Fitting an antibody to a helical surface of ribosomal protein uL29

The site on large ribosomal subunit protein uL29, from the Terrabacteria group, posed a mixed chemical problem. Aromatic and aliphatic side chains lay among amides and charges, so a binder had to cover greasy surface without stranding polar groups. No experiments were involved: all structures and binding effects were computational predictions.

Target: MRPQEIRALSDVELQARLRSVQEELFNLRFQMAIGQLQNYNRLTELKRDIARLKTEMRMRELRRQSA

Starting antibody Fv: VH: QVQLQESGPGLVKPSETLSLTCTVSGGSIRIKYVFWGWIRQPPGKGLEWIGSIYYSGRAFYNPSLKSRVTISVDTSKNQFSLKMNSMTAADTAVYYCAREVILFYETLDLTIISHIRYWGQGTLVTVSS VL: QSALTQPPSVSGAPGQRVAISCTGSSADIGAGPVFHWYQQLPRTAPKLLIYGNNKRPSGVPDRFSGSQSGTSASLVITGLQPEDEADYFCQSFEEPTFLIVFGTGTKVTVL

Computed backbone of the complex, before any changes:
């Protein structure tokens, strides 16, 4: 996901997207463990997306505290 | 309603191979995110995980036992099995089969967890001449 | 391979509070901060008592509670009863190898 797409999400949408990405990551980690993972690039993308989503959530929390 | 029952010999001679089978009833062995495991407990002692298997045939083993243990699955019989070579008196224990559940656990760092919901009743295996 | 360390025994009178610790070392714990607990009554198979650090399965009394801090976990029994006399094991899970690690076990004696 691009930063612009993430910043456009509402707080509710941000939480829902984070959960969805985490669930897909869990499935891919399980597939890797049992020797069935085919797309390692997708694994890396999901890890990056989680980091980006968590960063945006943190930034919104900091803005609320300074207001 | 899932039930697990161990079967096999209760007595094994030193240096011989232990062969145990676990029969799964009340549900299919072909379940996503479920591992089928073997755990043992020497009399008066703690629990030791031996290994686990996914219904695809992918197995994981305790590194300390890996050289002499094989776990297999037969989905057509709804069973999984343990073979342990070169048995000694130290291998005398109650052997449990188990259903291991792999879950997504929500944390700040996202954690996979595994716990055992269903245990067999256990079978005592004695290694003696 | 490696065990989580528990005290060998704890004891208490009926109605008292007992706590059981479960401690890993950084070298022995690969699974992260989530622990499960099992109760084993004499000559029976273990039963799941607590999962996900602090969740009770249906049928487990609320006098059993669990918590986690760092690489350690604690099981607390309040209002200790004679039927609580059993062995208690913690368990963690090592990712990415999917290895199950049990604690060394704690015998609870009711005085």
């Amino acid at each position: 996901m691009r930063p612009q797409e993430i910043r456009a999400l509402s707080d509710v949408e941000l939480q829902a997207r984070l959960r969805s990405v985490q669930e897909e990551l869990f499935n891919l980690r399980f597939q890797m463990a049992i020797g069935q993972l085919q797309n390692y690039n997708r694994l890396t993308e999901l890890k990056r997306d989680i980091a980006r989503l968590k960063t945006e959530m943190r930034m919104r929390e900091l803005r609320r505290q300074s207001a | 309603q899932v039930q697990l029952q161990e079967s096999g010999p209760g007595l094994v001679k030193p240096s011989e191979t232990l062969s145990l089978t676990c029969t799964v009833s009340g549900g299919s062995i072909r379940i996503k995110y479920v591992f089928w495991g073997w755990i043992r407990q020497p009399p008066g002692k703690g629990l030791e995980w031996i290994g686990s298997i996914y219904y695809s045939g992918r197995a994981f083993y305790n590194p300390s036992l890996k050289s002499r243990v094989t776990i297999s699955v037969d989905t057509s019989k709804n069973q999984f099995s343990l073979k342990m070579n070169s048995m000694t008196a130290a291998d005398t224990a109650v052997y449990y089969c188990a259903r291991e559940v792999i879950l997504f656990y929500e944390t700040l760092d996202l954690t996979i967890i595994s716990h055992i919901r269903y245990w067999g009743q256990g079978t005592l295996v004695t290694v003696s001449s | 391979q490696s065990a989580l360390t528990q005290p060998p025994s704890v004891s208490g009178a009926p109605g008292q509070r007992v706590a059981i610790s479960c401690t890993g070392s950084s070298a022995d714990i690969g699974a992260g901060p989530v622990f499960h607990w099992y109760q084993q009554l004499p000559r029976t198979a273990p039963k799941l008592l607590i999962y996900g650090n602090n969740k009770r399965p249906s049928g487990v009394p609320d006098r059993f509670s669990g918590s986690q801090s760092g690489t350690s976990a604690s099981l607390v029994i309040t209002g200790l009863q004679p039927e609580d006399e059993a062995d208690y094991f913690c368990q963690s899970f090592e990712e990415p190898t999917f290895l199950i690690v049990f604690g060394t076990g704690t015998k609870v004696t009711v005085l």

Numbering ran sequentially along each chain. Antibody residues are labelled heavy or light, and all others belong to the target. Each mutant was compared with the template, the best design up to that point.

1. Heavy Y33I with light P96V decreased predicted affinity and was discarded. Heavy Tyr33 in CDR-H1 had lain against target Phe26 and Phe30 and hydrogen-bonded to Asn27, whereas light Pro96 had no stable contact. Isoleucine lacks both ring and hydroxyl, a plausible cause, but the mutant could not be placed reliably.

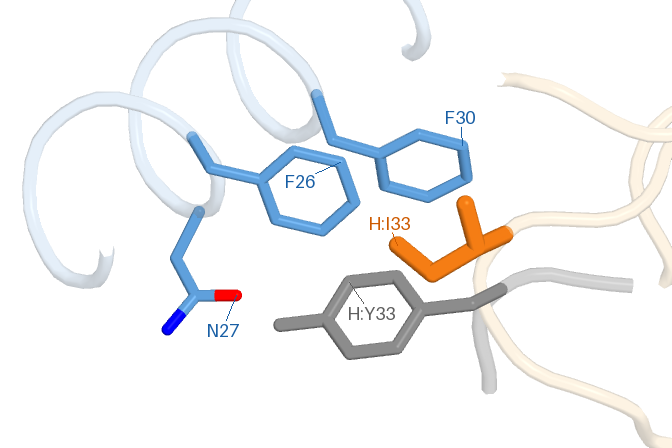
Heavy Y33I is shown near target Phe26, Asn27 and Phe30, with the old side chain gray, the new one orange and target residues blue. Throughout, dashed lines are the polar contacts of just the one model drawn; only those that persist from model to model count as bonds in the text.

2. Heavy Y54F/F60Y left predicted affinity about the same, and the template stayed. In CDR-H2, heavy Phe54 still covered Phe30 and Ile34, suggesting that the hydroxyl mattered little there. Heavy Tyr60 added a hydrogen bond to the Ala33 backbone, while heavy Leu110 lost contact with Gln22.

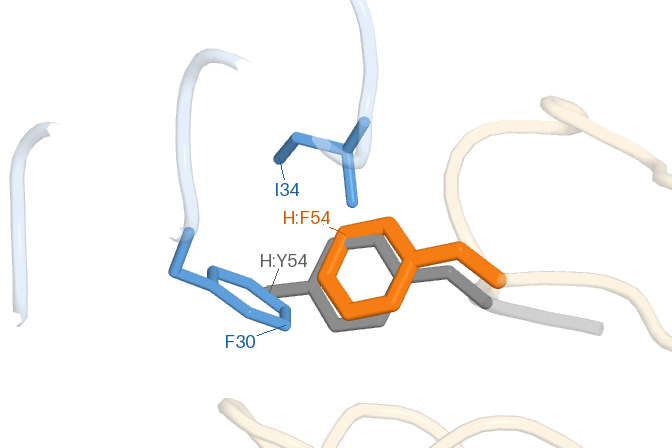
Heavy Y54F is shown beside target Phe30 and Ile34.

3. Heavy Y54T/F104D/E106L/D109L was predicted to impair binding and was dropped. Two rings disappeared: heavy Tyr54 from Phe30 and Ile34, and heavy Phe104, in CDR-H3, from Phe26. Small polar replacements probably suited those surfaces poorly, although no dependable pose emerged.

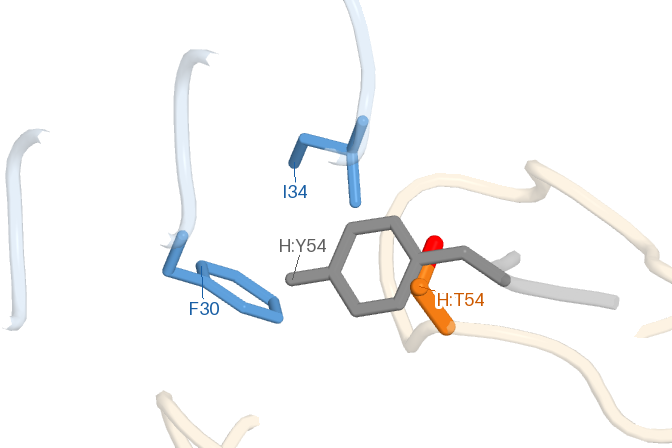
Heavy Y54T is shown with target Phe30 and Ile34.

4. Heavy L103T/L110V increased predicted affinity and became the template. In CDR-H3, heavy Val110 kept leucine's contacts with Gln22 and Leu25, added Phe26, and hydrogen-bonded through its backbone to Arg29. Heavy Phe104 also reached Glu23, while heavy position 103 still only grazed Phe26. The shorter valine may have let the loop settle closer, though neither mutation was tested alone.

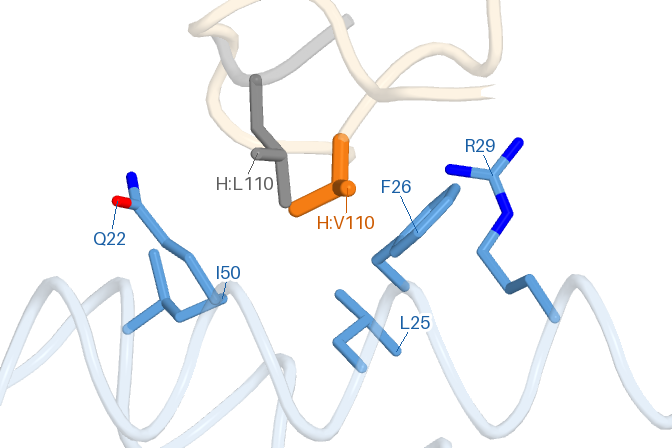
Heavy L110V is shown among target Gln22, Leu25, Phe26, Arg29 and Ile50.

5. For heavy R58I/F60M/D109K/T111D the predicted effect was negative, so the template stood. Heavy Ile58 and Met60 both gained contact with Phe30, and heavy Asp111 formed a salt bridge with Arg29. However, heavy position 109 lost its backbone bond to Arg29, and the antibody shifted. Heavy Lys32 left Asn27 for Glu23, and heavy Tyr33 lost Asn27 and Phe30. The new contacts apparently did not repay these losses.

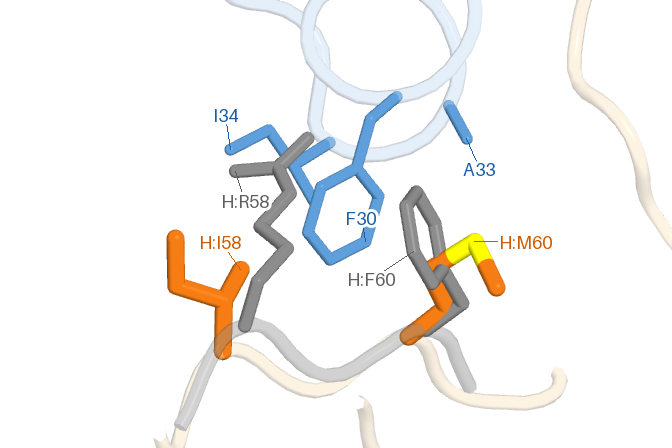
Heavy R58I/F60M is shown near target Phe30, Ala33 and Ile34, with the old binder laid onto the new pose.

6. Heavy F35S/R58D sharply decreased predicted affinity and was set aside. Heavy Phe35 in CDR-H1 had covered Phe30 and Ile34, and heavy Arg58 in CDR-H2 had rested on Ile34. Serine and aspartate offer little nonpolar surface for that job, a likely explanation, though the pose was uncertain.

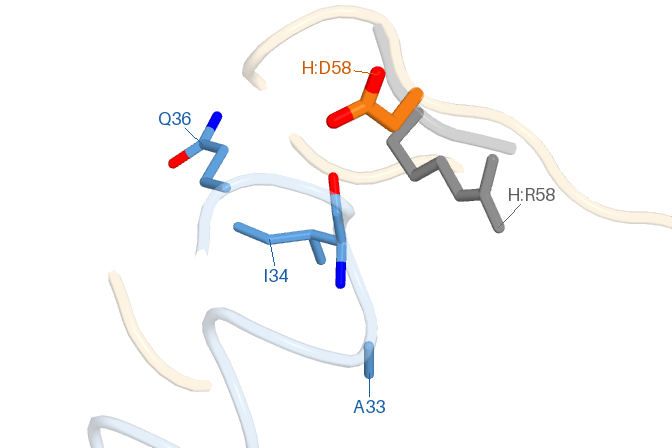
Heavy R58D is shown near target Ala33, Ile34 and Gln36, with the mutant laid onto the earlier pose.

7. Heavy I112L with light P33S was predicted to improve binding, and both were carried forward. Heavy Leu112 in CDR-H3 met Phe26 and Arg29 just as isoleucine had, and light position 33 had no lasting contact before or after. Leucine's branching may have fitted better, but the contacts did not explain the gain.

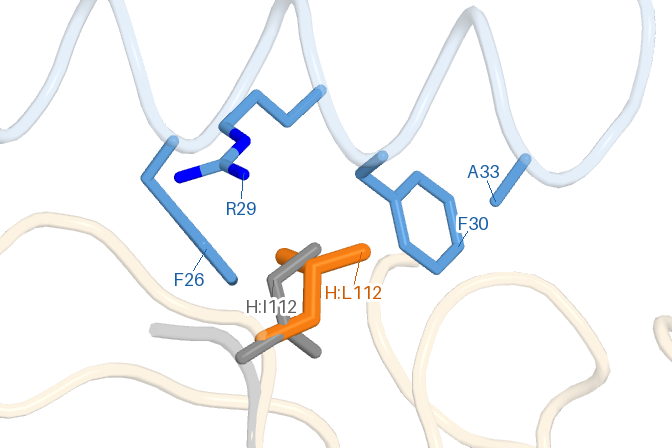
Heavy I112L is shown with target Phe26, Arg29, Phe30 and Ala33.

8. Heavy R58L/L112G was far inferior by the computed score and was not kept. Glycine removed the side chain that had lain against Phe26 and Arg29, while leucine shortened and neutralized the one beside Ile34. Either could have been costly, and no trustworthy pose was available to separate them.

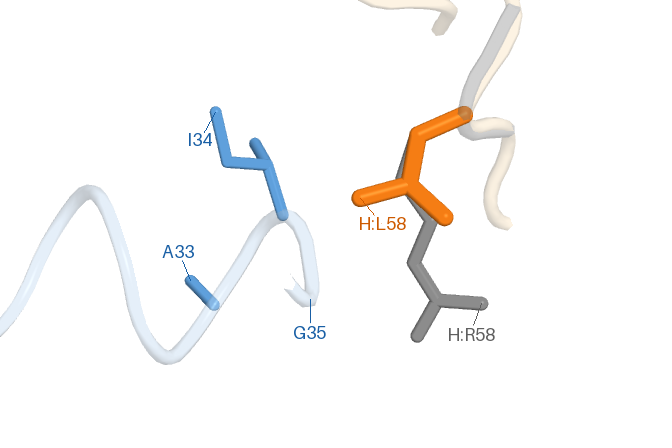
Heavy R58L is shown near target Ala33, Ile34 and Gly35, with the mutant laid onto the earlier pose.

9. With heavy T111R/L112I, predicted affinity decreased, leaving the template unchanged. Both positions kept their contacts, and heavy Arg58 even gained a hydrogen bond to the Ala33 backbone. The result fitted a preference for leucine at heavy 112, but heavy Arg111 might equally have been repelled by nearby Arg29.

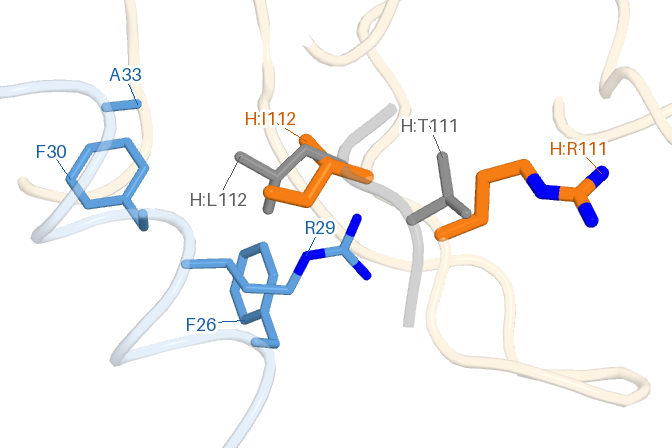
Heavy T111R/L112I is shown with target Phe26, Arg29, Phe30 and Ala33.

10. Heavy K32R/Y33F/F60S/D109N had a strongly negative predicted effect and was discarded. Heavy Phe33 still covered Phe26 and Phe30, but neither it nor heavy Arg32 hydrogen-bonded to Asn27, as their predecessors had. Heavy Ser60 lost a marginal contact with Ala33. A backbone bond from heavy Asn109 to Arg29 and contact between heavy Leu108 and Lys54 seemed poor compensation.

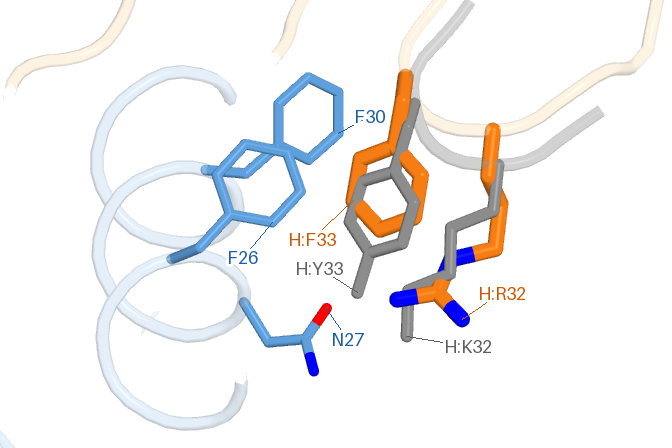
Heavy K32R/Y33F is shown facing target Phe26, Asn27 and Phe30.

11. Heavy R58V/V110L was predicted to impair binding severely, and the template remained. Heavy Val58 touched Phe30 as well as Ile34, but heavy Leu110 left Gln22, Leu25 and Phe26 for Lys47 and Ile50. The antibody shifted, again breaking both bonds to Asn27. Since mutant 5 had also shifted, a short branched residue at heavy 58 was a plausible common cause.

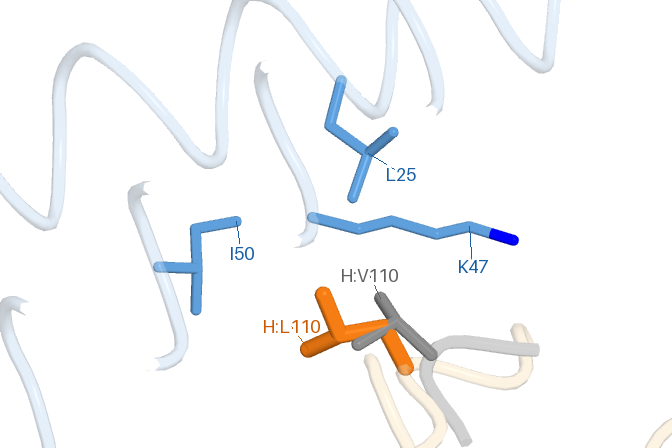
Heavy V110L is shown with target Leu25, Lys47 and Ile50, with the old binder laid onto the new pose.

12. Heavy K32R/Y33Q greatly decreased predicted affinity and was dropped. Heavy Gln33 preserved tyrosine's contacts, including the Asn27 hydrogen bond, whereas heavy Arg32 made no stable contact. Losing lysine's bond may have hurt, as in mutant 10, or glutamine may have covered the two phenylalanines less well than a ring.

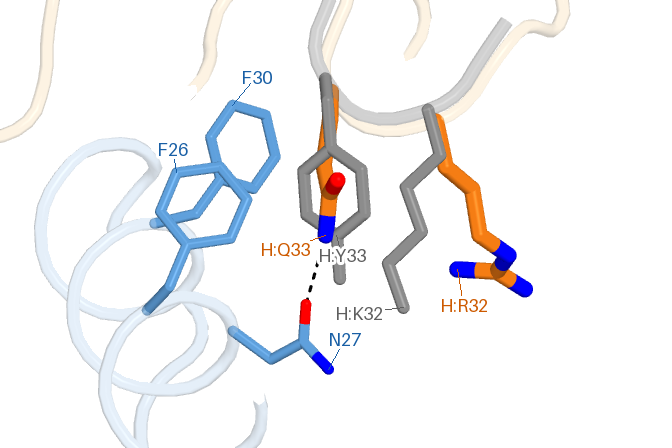
Heavy K32R/Y33Q is shown facing target Phe26, Asn27 and Phe30.

13. For light E95G/F98Y the predicted effect was roughly neutral, and neither mutation was retained. CDR-L3 lost both its salt bridge to Arg29 and its contact with Ala33, while heavy Arg58 gained a bond to the Ala33 backbone. These light-chain contacts therefore appeared dispensable, or at least easily offset.

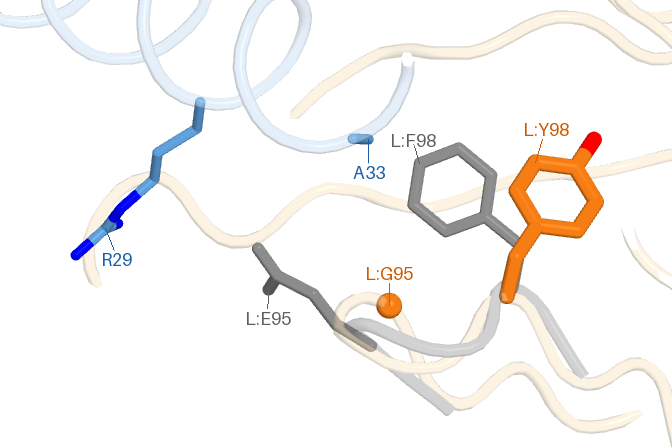
Light E95G/F98Y is shown near target Arg29 and Ala33.

14. Heavy F35M/Y54W/V110P with light E95D was much inferior by the computed score and was set aside. Heavy Met35 lost Phe30 and Ile34, and heavy Pro110 kept only Leu25, giving up the backbone bond to Arg29. Heavy Trp54 added Ala33 and light Asp95 preserved the salt bridge, but thinner packing around the target's phenylalanines probably outweighed this.

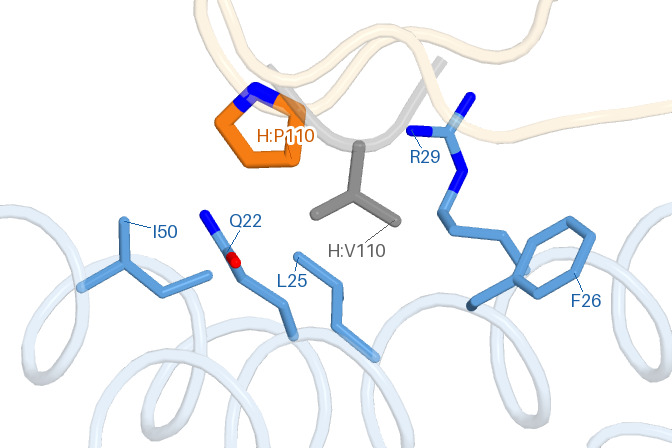
Heavy V110P is shown among target Gln22, Leu25, Phe26, Arg29 and Ile50.

15. Heavy F104Y/Y105S/E106A with light I100W increased predicted affinity and became the template. Heavy Tyr104 kept the ring's contacts with Gln22, Glu23 and Phe26, a partly polar setting that could suit a hydroxyl. Heavy Ala106 gave up a salt bridge to Arg19, and heavy Arg58 gained the Ala33 backbone bond. Neither heavy Ser105 nor light Trp100 held a stable contact, and the source of the gain remained unclear.

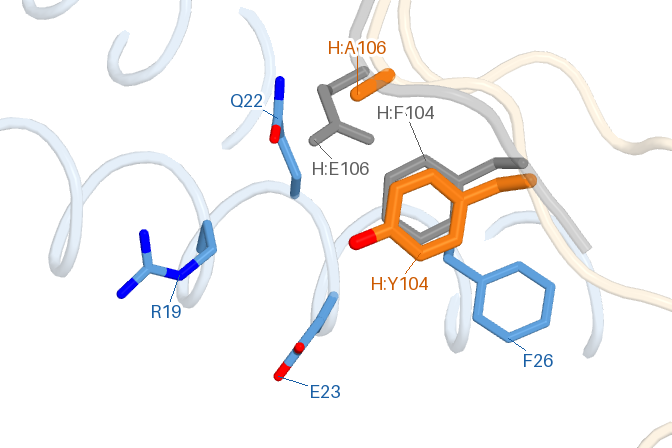
Heavy F104Y/E106A is shown near target Arg19, Gln22, Glu23 and Phe26.

Mutant 15 was the best overall, with a confidently modelled interface and far higher predicted affinity than the start. It carried heavy L103T/F104Y/Y105S/E106A/L110V/I112L and light P33S/I100W.

Final antibody Fv: VH: QVQLQESGPGLVKPSETLSLTCTVSGGSIRIKYVFWGWIRQPPGKGLEWIGSIYYSGRAFYNPSLKSRVTISVDTSKNQFSLKMNSMTAADTAVYYCAREVITYSATLDVTLISHIRYWGQGTLVTVSS VL: QSALTQPPSVSGAPGQRVAISCTGSSADIGAGSVFHWYQQLPRTAPKLLIYGNNKRPSGVPDRFSGSQSGTSASLVITGLQPEDEADYFCQSFEEPTFLWVFGTGTKVTVL

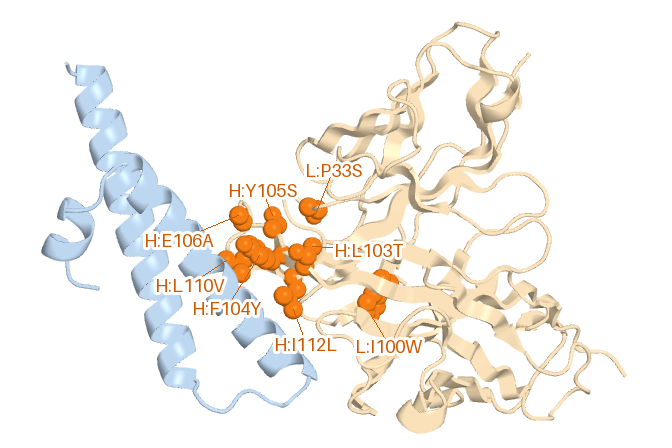
The whole final complex is shown with the target pale blue, the binder pale orange and side chains that differ from the start as orange spheres.

The predictions favored covering target Phe26, Phe30 and Ile34 with rings at heavy 33, 35, 54 and 104, supported by heavy Ile102, a compact valine at heavy 110 and leucine at heavy 112. Polar groups framed this core: heavy Lys32 and Tyr33 bonded to Asn27, the backbone of heavy 109 and 110 to Arg29, and heavy Arg58 to the Ala33 backbone. Salt bridges to Arg19 and Arg29 appeared negotiable. Although mutations always came in combination, the predictions argued against replacing heavy Arg58, putting small or polar residues in place of the core rings, or buying extra contacts at the expense of Asn27.